# Antibody variants against the toxin RelE

The target is the addiction module toxin RelE from Alphaproteobacteria: MAEVVWSRRALSDLFAIRAYIGQFSPLAAQRMARRLRVAGDSLVNHPDRGRLVTATIRELVVISPYIIRYQITGDRVNVIRIRHAAQL

The starting antibody Fv, numbered sequentially along each chain, is: VH: QVQLQQSGPRLVRPSQTLSLTCAISGDSVSSVGAFWSWIRQSPSRGLEWLGRTSVAREGYNDYAVSVKSRITVNPDTSRNQFTLQLNSVTPEDTALYYCARGKPTPDSSLTYFDYWGQGTLVTVSS VL: QSALTQPASVSGSPGQSITISCTGTSSNIGDDDSVSWYQQHPDKAPKVLLYETSKRPSGVSSRFSGSKSGNTASLTISGLQAEDQADYHCSSIDDPGAVVFGGGTKLTVL

The predicted pose of the binder on its target:
């Protein structure tokens, strides 16, 4: 894969998660936001390791309780959402 | 008790920049647990979210597509306030403008607006 | 052309229950996004009634309740009172990450 691109919505989700956790712990918020960003960016390597949810949408489930939803189009990974697992 | 106090001009001429200020008491514009938003209301379009900012170290601004090319929302930590700057206004920008505090939710999708400023009616007219 | 569709008006008599709908699309409400609801009396700023679809902030009467199914969220007001006469707005987040509002519903208490 040549690159990982974060959609506007996925960035909004990331910073909303940071803000939510930040109400309780600013340090935990910063750590979680970084872990989620690194996990999403890591999809440049082995992008097919996320479970298939639809014909084109995959989910990476390695940062509990959050799920990174993404699509592969050509040589690009598009991170499209970050969701809380309990909401699925 | 959180209070949002708005200030700014009520009349702006077409092609000029609309500038409004929202002063915060009872909270900090630097709060990591909040977003600071501008929302406007008109009879023809109802409530319309314009954008938000967070003052977290790296800063995060998110703007409505309809105004993205013309809008800036700036925090001012030294005065504990944030501003709206809307460039190149037309009469269609005539509206009642609100600032609001957005609180995050556990589902990470939507903030809700728990404190609102008093509103500023801005008329864009020559 | 709100992204969320609400009825323009609803009415009810004191003591009745009424429901205000808020219909979106698969790109907002239907994508499991939550909904918030705001009450607005004349010449006043909106006030949050519900967040996360059904949760009430402190100080909001239990007469206000919310739910969602598919692309549609609902605000229910039980035991209507004269002071419930106001405009009601729903809000959600759209696929591109923008906050969107419904067109608003004017509630008249007869």

All structures and effects on binding here are a structure prediction model's estimates, not measured results.

## 1. Heavy-chain P104I

Is the heavy-chain P104I variant predicted to lose affinity for the target?

Yes, predicted affinity falls sharply. In the starting design, Pro104 of CDR-H3 rests against the target's helical residues Ala19, Tyr20 and Gln23. With isoleucine, the antibody cannot be placed reliably. Proline's compact ring may both fit this surface and hold the loop in shape.

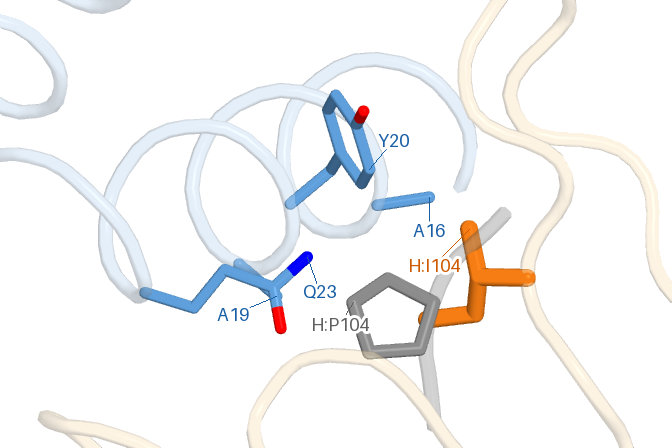
Heavy-chain P104I, with the old side chain gray, the new one orange, and target Ala16, Ala19, Tyr20 and Gln23 blue. Here and below, any dashes link polar atoms that lie close in one sampled model; only those that persist from model to model count as bonds in the text.

## 2. Light-chain P96D

Is light-chain P96D expected to bind less well than the parent sequence?

No, it is expected to bind better, and the replacement is carried forward. Both proline and aspartate at this CDR-L3 position only graze the target's Arg8 and Arg9, so contacts do not explain the gain. Removing proline may relax the backbone, or a negative charge may suit the nearby arginines.

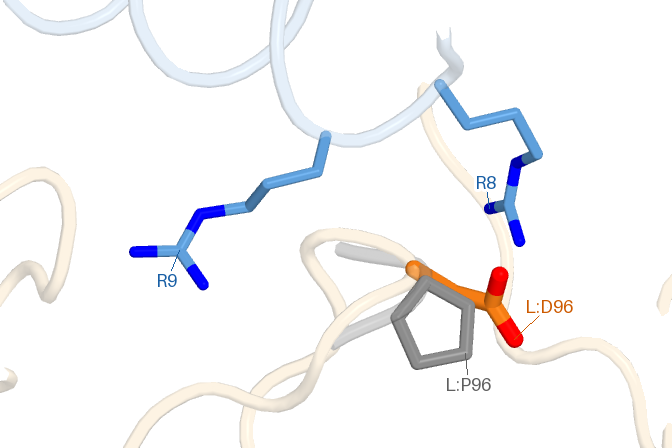
Light-chain P96D with target Arg8 and Arg9.

## 3. Heavy-chain P104L

Does heavy-chain P104L leave the target more firmly bound in the model?

No, modelled binding is far less firm. Proline's fit against target Ala19, Tyr20 and Gln23 gives way to an uncertain complex. Leucine, like isoleucine, is hydrophobic, so that property alone seems insufficient here.

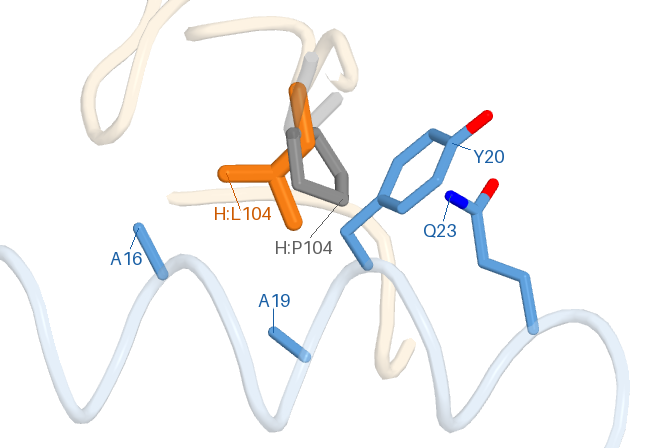
Heavy-chain P104L with target Ala16, Ala19, Tyr20 and Gln23.

## 4. Light-chain I93D

What is the predicted binding outcome of light-chain I93D?

A reduction in predicted binding. Ile93 in CDR-L3 lies against target Arg9, which aspartate hardly reaches. Arginine has a hydrocarbon stem as well as a charged tip, and nonpolar packing may matter more here than an opposite charge. Among other shifts, heavy-chain Ser109 gains a hydrogen bond to target Arg9, while heavy-chain Arg57 approaches the target's similarly charged Arg18.

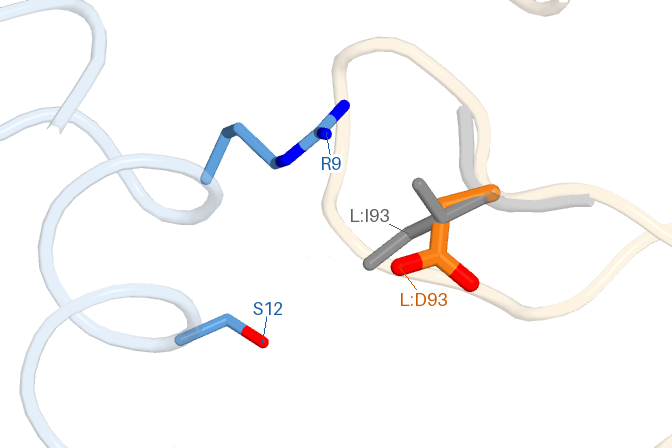
Light-chain I93D with target Arg9 and Ser12.

## 5. Heavy-chain G33T and P104I

Does combining heavy-chain G33T and P104I cost predicted affinity?

Yes, the predicted loss is large. Gly33 in CDR-H1 skims target Ala19 and Gln23, on the patch Pro104 covers, and the variant has no dependable binding geometry. P104I is already very damaging alone, so threonine offers no rescue, but its own effect is unknown.

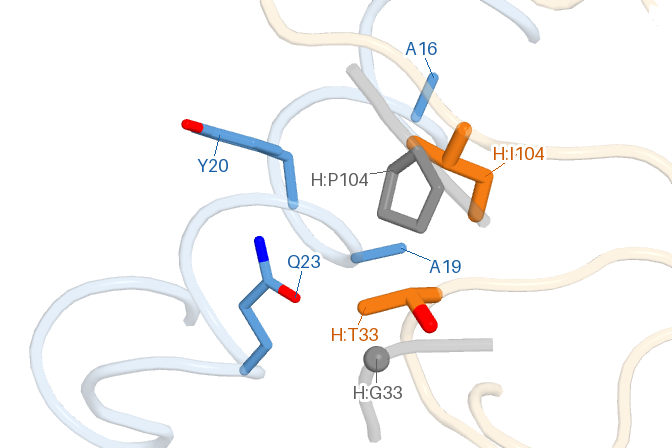
Heavy-chain G33T and P104I with target Ala16, Ala19, Tyr20 and Gln23.

## 6. Heavy-chain T105V

Is heavy-chain T105V computed to bind less well than the parent sequence?

No, computed binding is about the same, and the parent sequence keeps threonine. Either of these similarly shaped side chains in CDR-H3 just brushes target Tyr20, suggesting that the hydroxyl adds little. Light-chain Asp31 and Asp33 lose their salt bridges to target Arg81 at no evident cost.

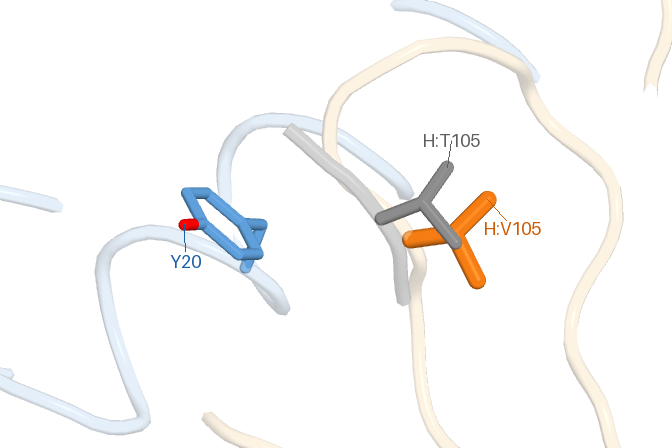
Heavy-chain T105V with target Tyr20.

## 7. Heavy-chain G33K and S109P

Should we expect a firmer hold on the target with heavy-chain G33K and S109P?

No, the expected hold is much weaker. Lys33 reaches target Gly22 and Gln23, while heavy-chain Pro104 loses its contact with that glutamine. In CDR-H3, Ser109 touches and hydrogen-bonds to target Asp13, whereas proline lacks the hydroxyl and only skims target Ala16. Either replacement, or both, could be responsible.

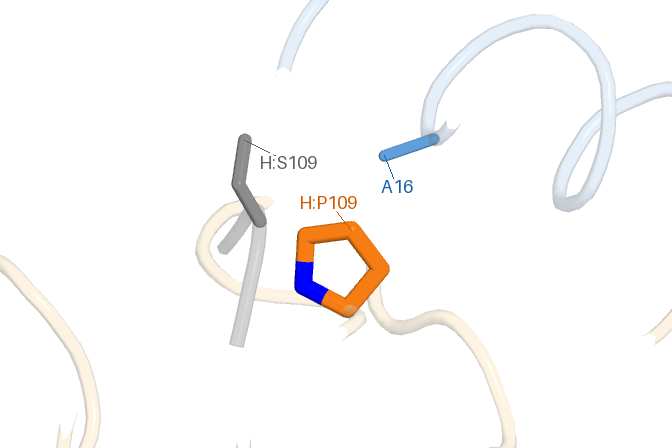
Heavy-chain S109P with target Ala16, the old binder laid onto the new pose.

## 8. Light-chain G97D

What does light-chain G97D do to modelled binding?

It greatly reduces modelled binding. Gly97 in CDR-L3 makes only glancing contact with target Arg9 and Ser12, yet with aspartate no convincing complex emerges. The loop may need glycine's flexibility or small size, even with a positive charge nearby.

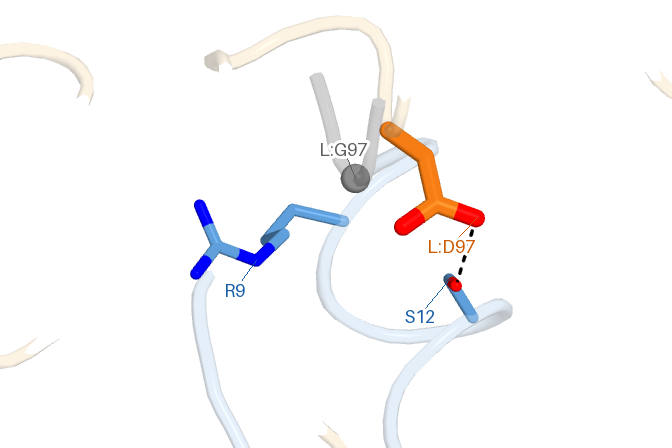
Light-chain G97D with target Arg9 and Ser12.

## 9. Heavy-chain F35W

Is the heavy-chain F35W variant expected to lose affinity?

Yes, expected affinity drops. Phe35 in CDR-H1 covers Phe15, Ala16 and Ala19 on the target helix, while tryptophan keeps only Phe15. The larger ring probably cannot settle as closely over the small alanines. Heavy-chain Val32 also loses touch with target Pro26.

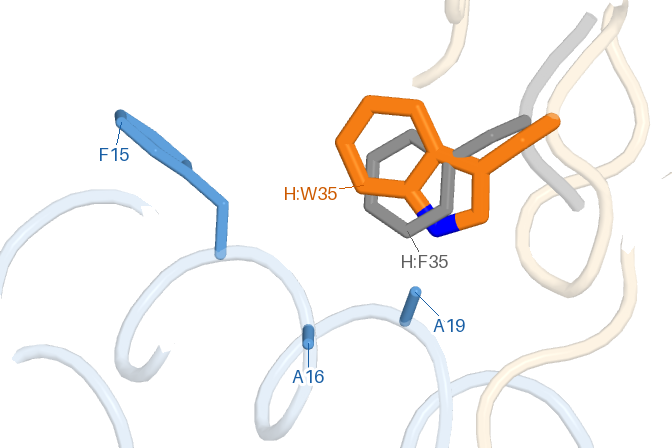
Heavy-chain F35W with target Phe15, Ala16 and Ala19.

## 10. Heavy-chain R52L and light-chain G97N

Is a design with heavy-chain R52L and light-chain G97N predicted to bind less well?

Yes, it is predicted to bind far less well, and its placement is uncertain. Leucine cannot make the hydrogen bond that Arg52 in CDR-H2 offers target Ser12. Asparagine, meanwhile, replaces the glycine near target Arg9 and Ser12, where aspartate also fares badly. Their effects cannot be separated.

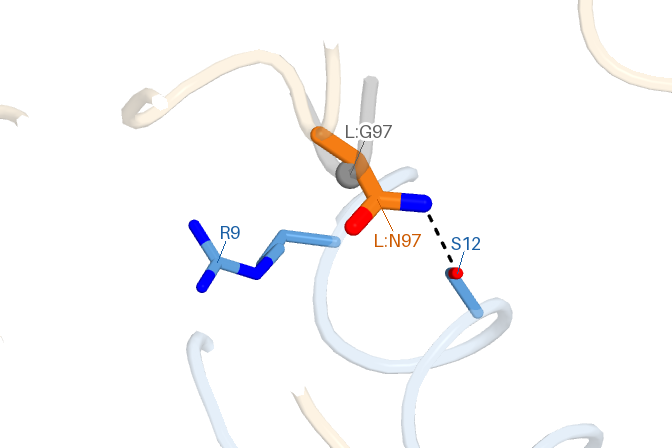
Light-chain G97N with target Arg9 and Ser12.

## 11. Heavy-chain V32R

Does the model suggest that heavy-chain V32R holds the target more firmly?

No, the modelled hold is weaker. Val32 in CDR-H1 sits against target Gly22 and Pro26. Arginine keeps the Pro26 contact but comes close to target Arg18, as does heavy-chain Arg57, making charge repulsion a plausible cause. Heavy-chain Ser109 also loses its hydrogen bond to target Asp13.

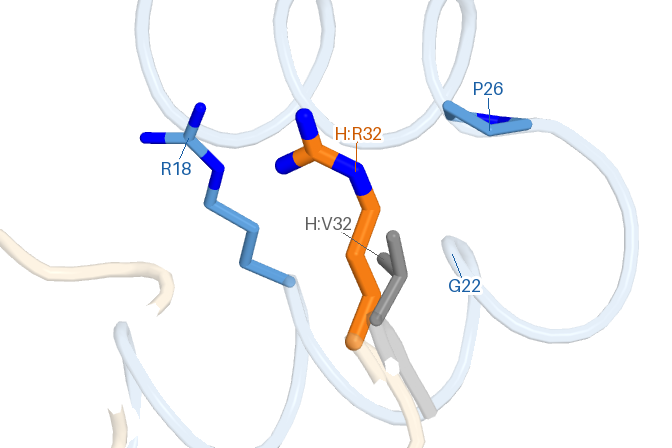
Heavy-chain V32R with target Arg18, Gly22 and Pro26.

## 12. Light-chain D31W and G97N

What is the computed outcome of light-chain D31W with G97N?

A large reduction in computed binding, with no trustworthy arrangement of the complex. Asp31 in CDR-L1 forms salt bridges with Arg69 and Arg81 on the target's strands, which neutral tryptophan cannot do. However, every design that replaces light-chain Gly97 fares very poorly, so the loss cannot be pinned on tryptophan.

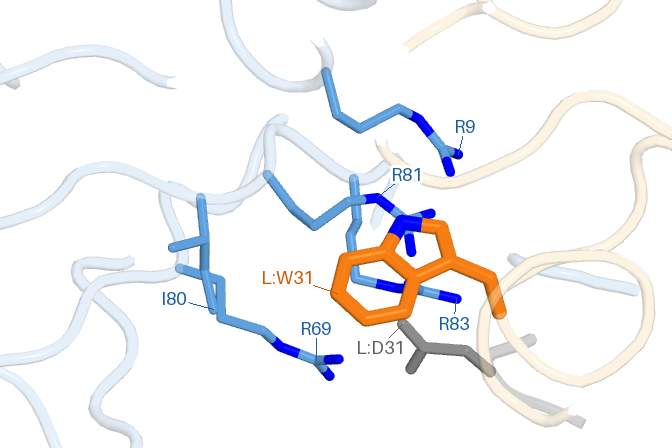
Light-chain D31W laid onto the earlier design's pose, with target Arg9, Arg69, Ile80, Arg81 and Arg83.

## 13. Light-chain A98D

Does the light-chain A98D variant lose predicted affinity?

No, it gains predicted affinity and becomes the parent sequence. Ala98 in CDR-L3 has no consistent contact with the target, whereas aspartate forms a salt bridge with target Arg8. Light-chain Asp96 also gains a backbone hydrogen bond to that arginine. The new carboxylate seems well placed to anchor the loop.

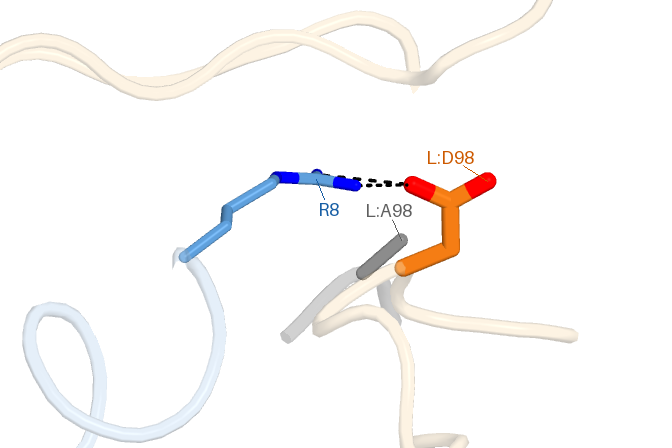
Light-chain A98D with target Arg8.

## 14. Heavy-chain P104I with the current light chain

Is heavy-chain P104I expected to bind less well than this parent sequence?

Yes, expected binding is again far weaker. This time the complex can be modelled: isoleucine keeps proline's contacts with target Ala19 and Tyr20 but trades Gln23 for Ala16. Heavy-chain Phe35 loses target Ala16 and Ala19, suggesting that the branched side chain disturbs its neighbour's fit. New contacts, such as heavy-chain Ser54 against target Phe15, do not compensate.

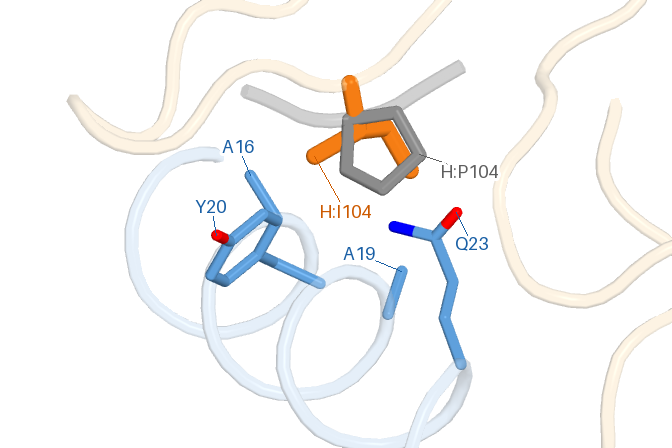
Heavy-chain P104I with target Ala16, Ala19, Tyr20 and Gln23.

## 15. Light-chain D96S

Is the target predicted to be bound more firmly with light-chain D96S?

No, predicted binding is about as firm, and Asp96 stays. Serine preserves the backbone hydrogen bond to target Arg8. With light-chain Asp98 present, a charge at position 96 appears dispensable, hinting that the earlier P96D gain may come from removing proline.

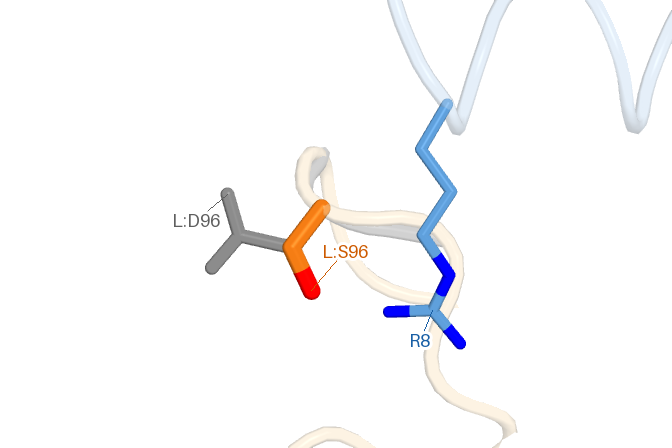
Light-chain D96S with target Arg8.

## 16. Heavy-chain R57I and D107L

What happens to predicted binding with heavy-chain R57I and D107L?

Predicted binding improves, and both replacements are kept. In CDR-H2, Arg57 only grazes target Gln30, while isoleucine settles against target Phe15 and Ala19. In CDR-H3, Asp107 has no steady partner in the parent sequence, while leucine meets target His84.

Heavy-chain Ser108 and Leu110 also close onto target Ala16, although the hydrogen bonds from heavy-chain Arg52 to target Ser12 and heavy-chain Glu58 to target Arg18 disappear. Added nonpolar packing probably outweighs those losses, but neither replacement can be credited alone.

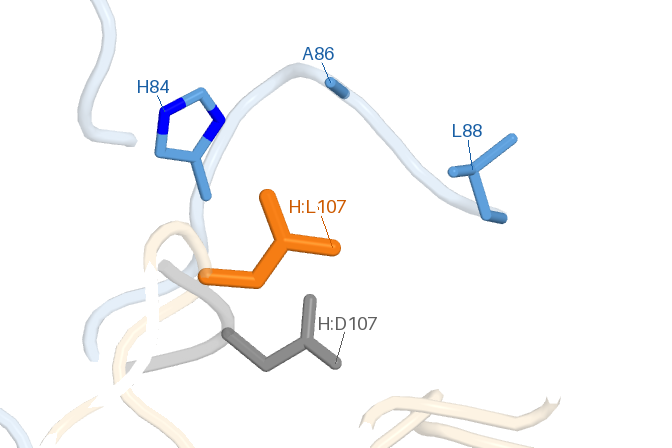
Heavy-chain D107L with target His84, Ala86 and Leu88.

## What RelE wants from a binder

The best design combines light-chain P96D and A98D with heavy-chain R57I and D107L, and is predicted to bind far better than the start: VH: QVQLQQSGPRLVRPSQTLSLTCAISGDSVSSVGAFWSWIRQSPSRGLEWLGRTSVAIEGYNDYAVSVKSRITVNPDTSRNQFTLQLNSVTPEDTALYYCARGKPTPLSSLTYFDYWGQGTLVTVSS VL: QSALTQPASVSGSPGQSITISCTGTSSNIGDDDSVSWYQQHPDKAPKVLLYETSKRPSGVSSRFSGSKSGNTASLTISGLQAEDQADYHCSSIDDDGDVVFGGGTKLTVL

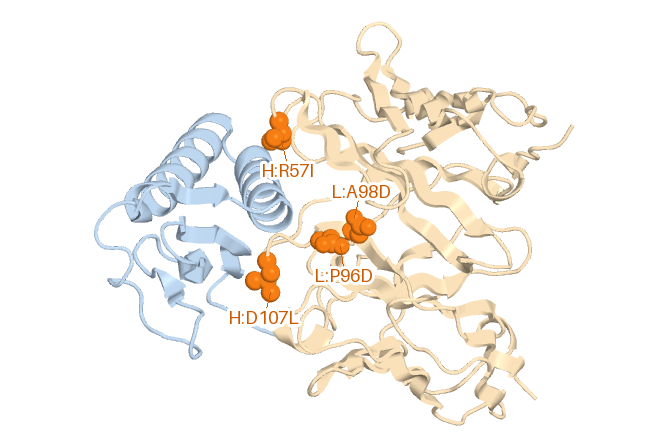
The final complex, with the target pale blue, the binder pale orange and side chains that differ from the start as orange spheres.

The predictions favor closely fitting nonpolar side chains over the target helix at Phe15, Ala16, Ala19 and Tyr20. Heavy-chain Phe35 and Pro104 are central, supported by Tyr60 and Pro106. Heavy-chain Ile57 and Leu107, favored as a pair, add to this cover and extend it to target His84.

Around the target's arginines, they favor precisely placed acids. Light-chain Asp98 and heavy-chain Asp62 pair with target Arg8, while light-chain Asp31 and Asp32 between them engage target Arg9, Arg69 and Arg81. Proximity to arginine is not enough, though: on the light chain, position 93 prefers isoleucine to aspartate, and position 96 does about as well with serine as with aspartate.

They argue against replacing heavy-chain Pro104 or light-chain Gly97, enlarging heavy-chain Phe35 to tryptophan, and bringing positive charge close to target Arg18.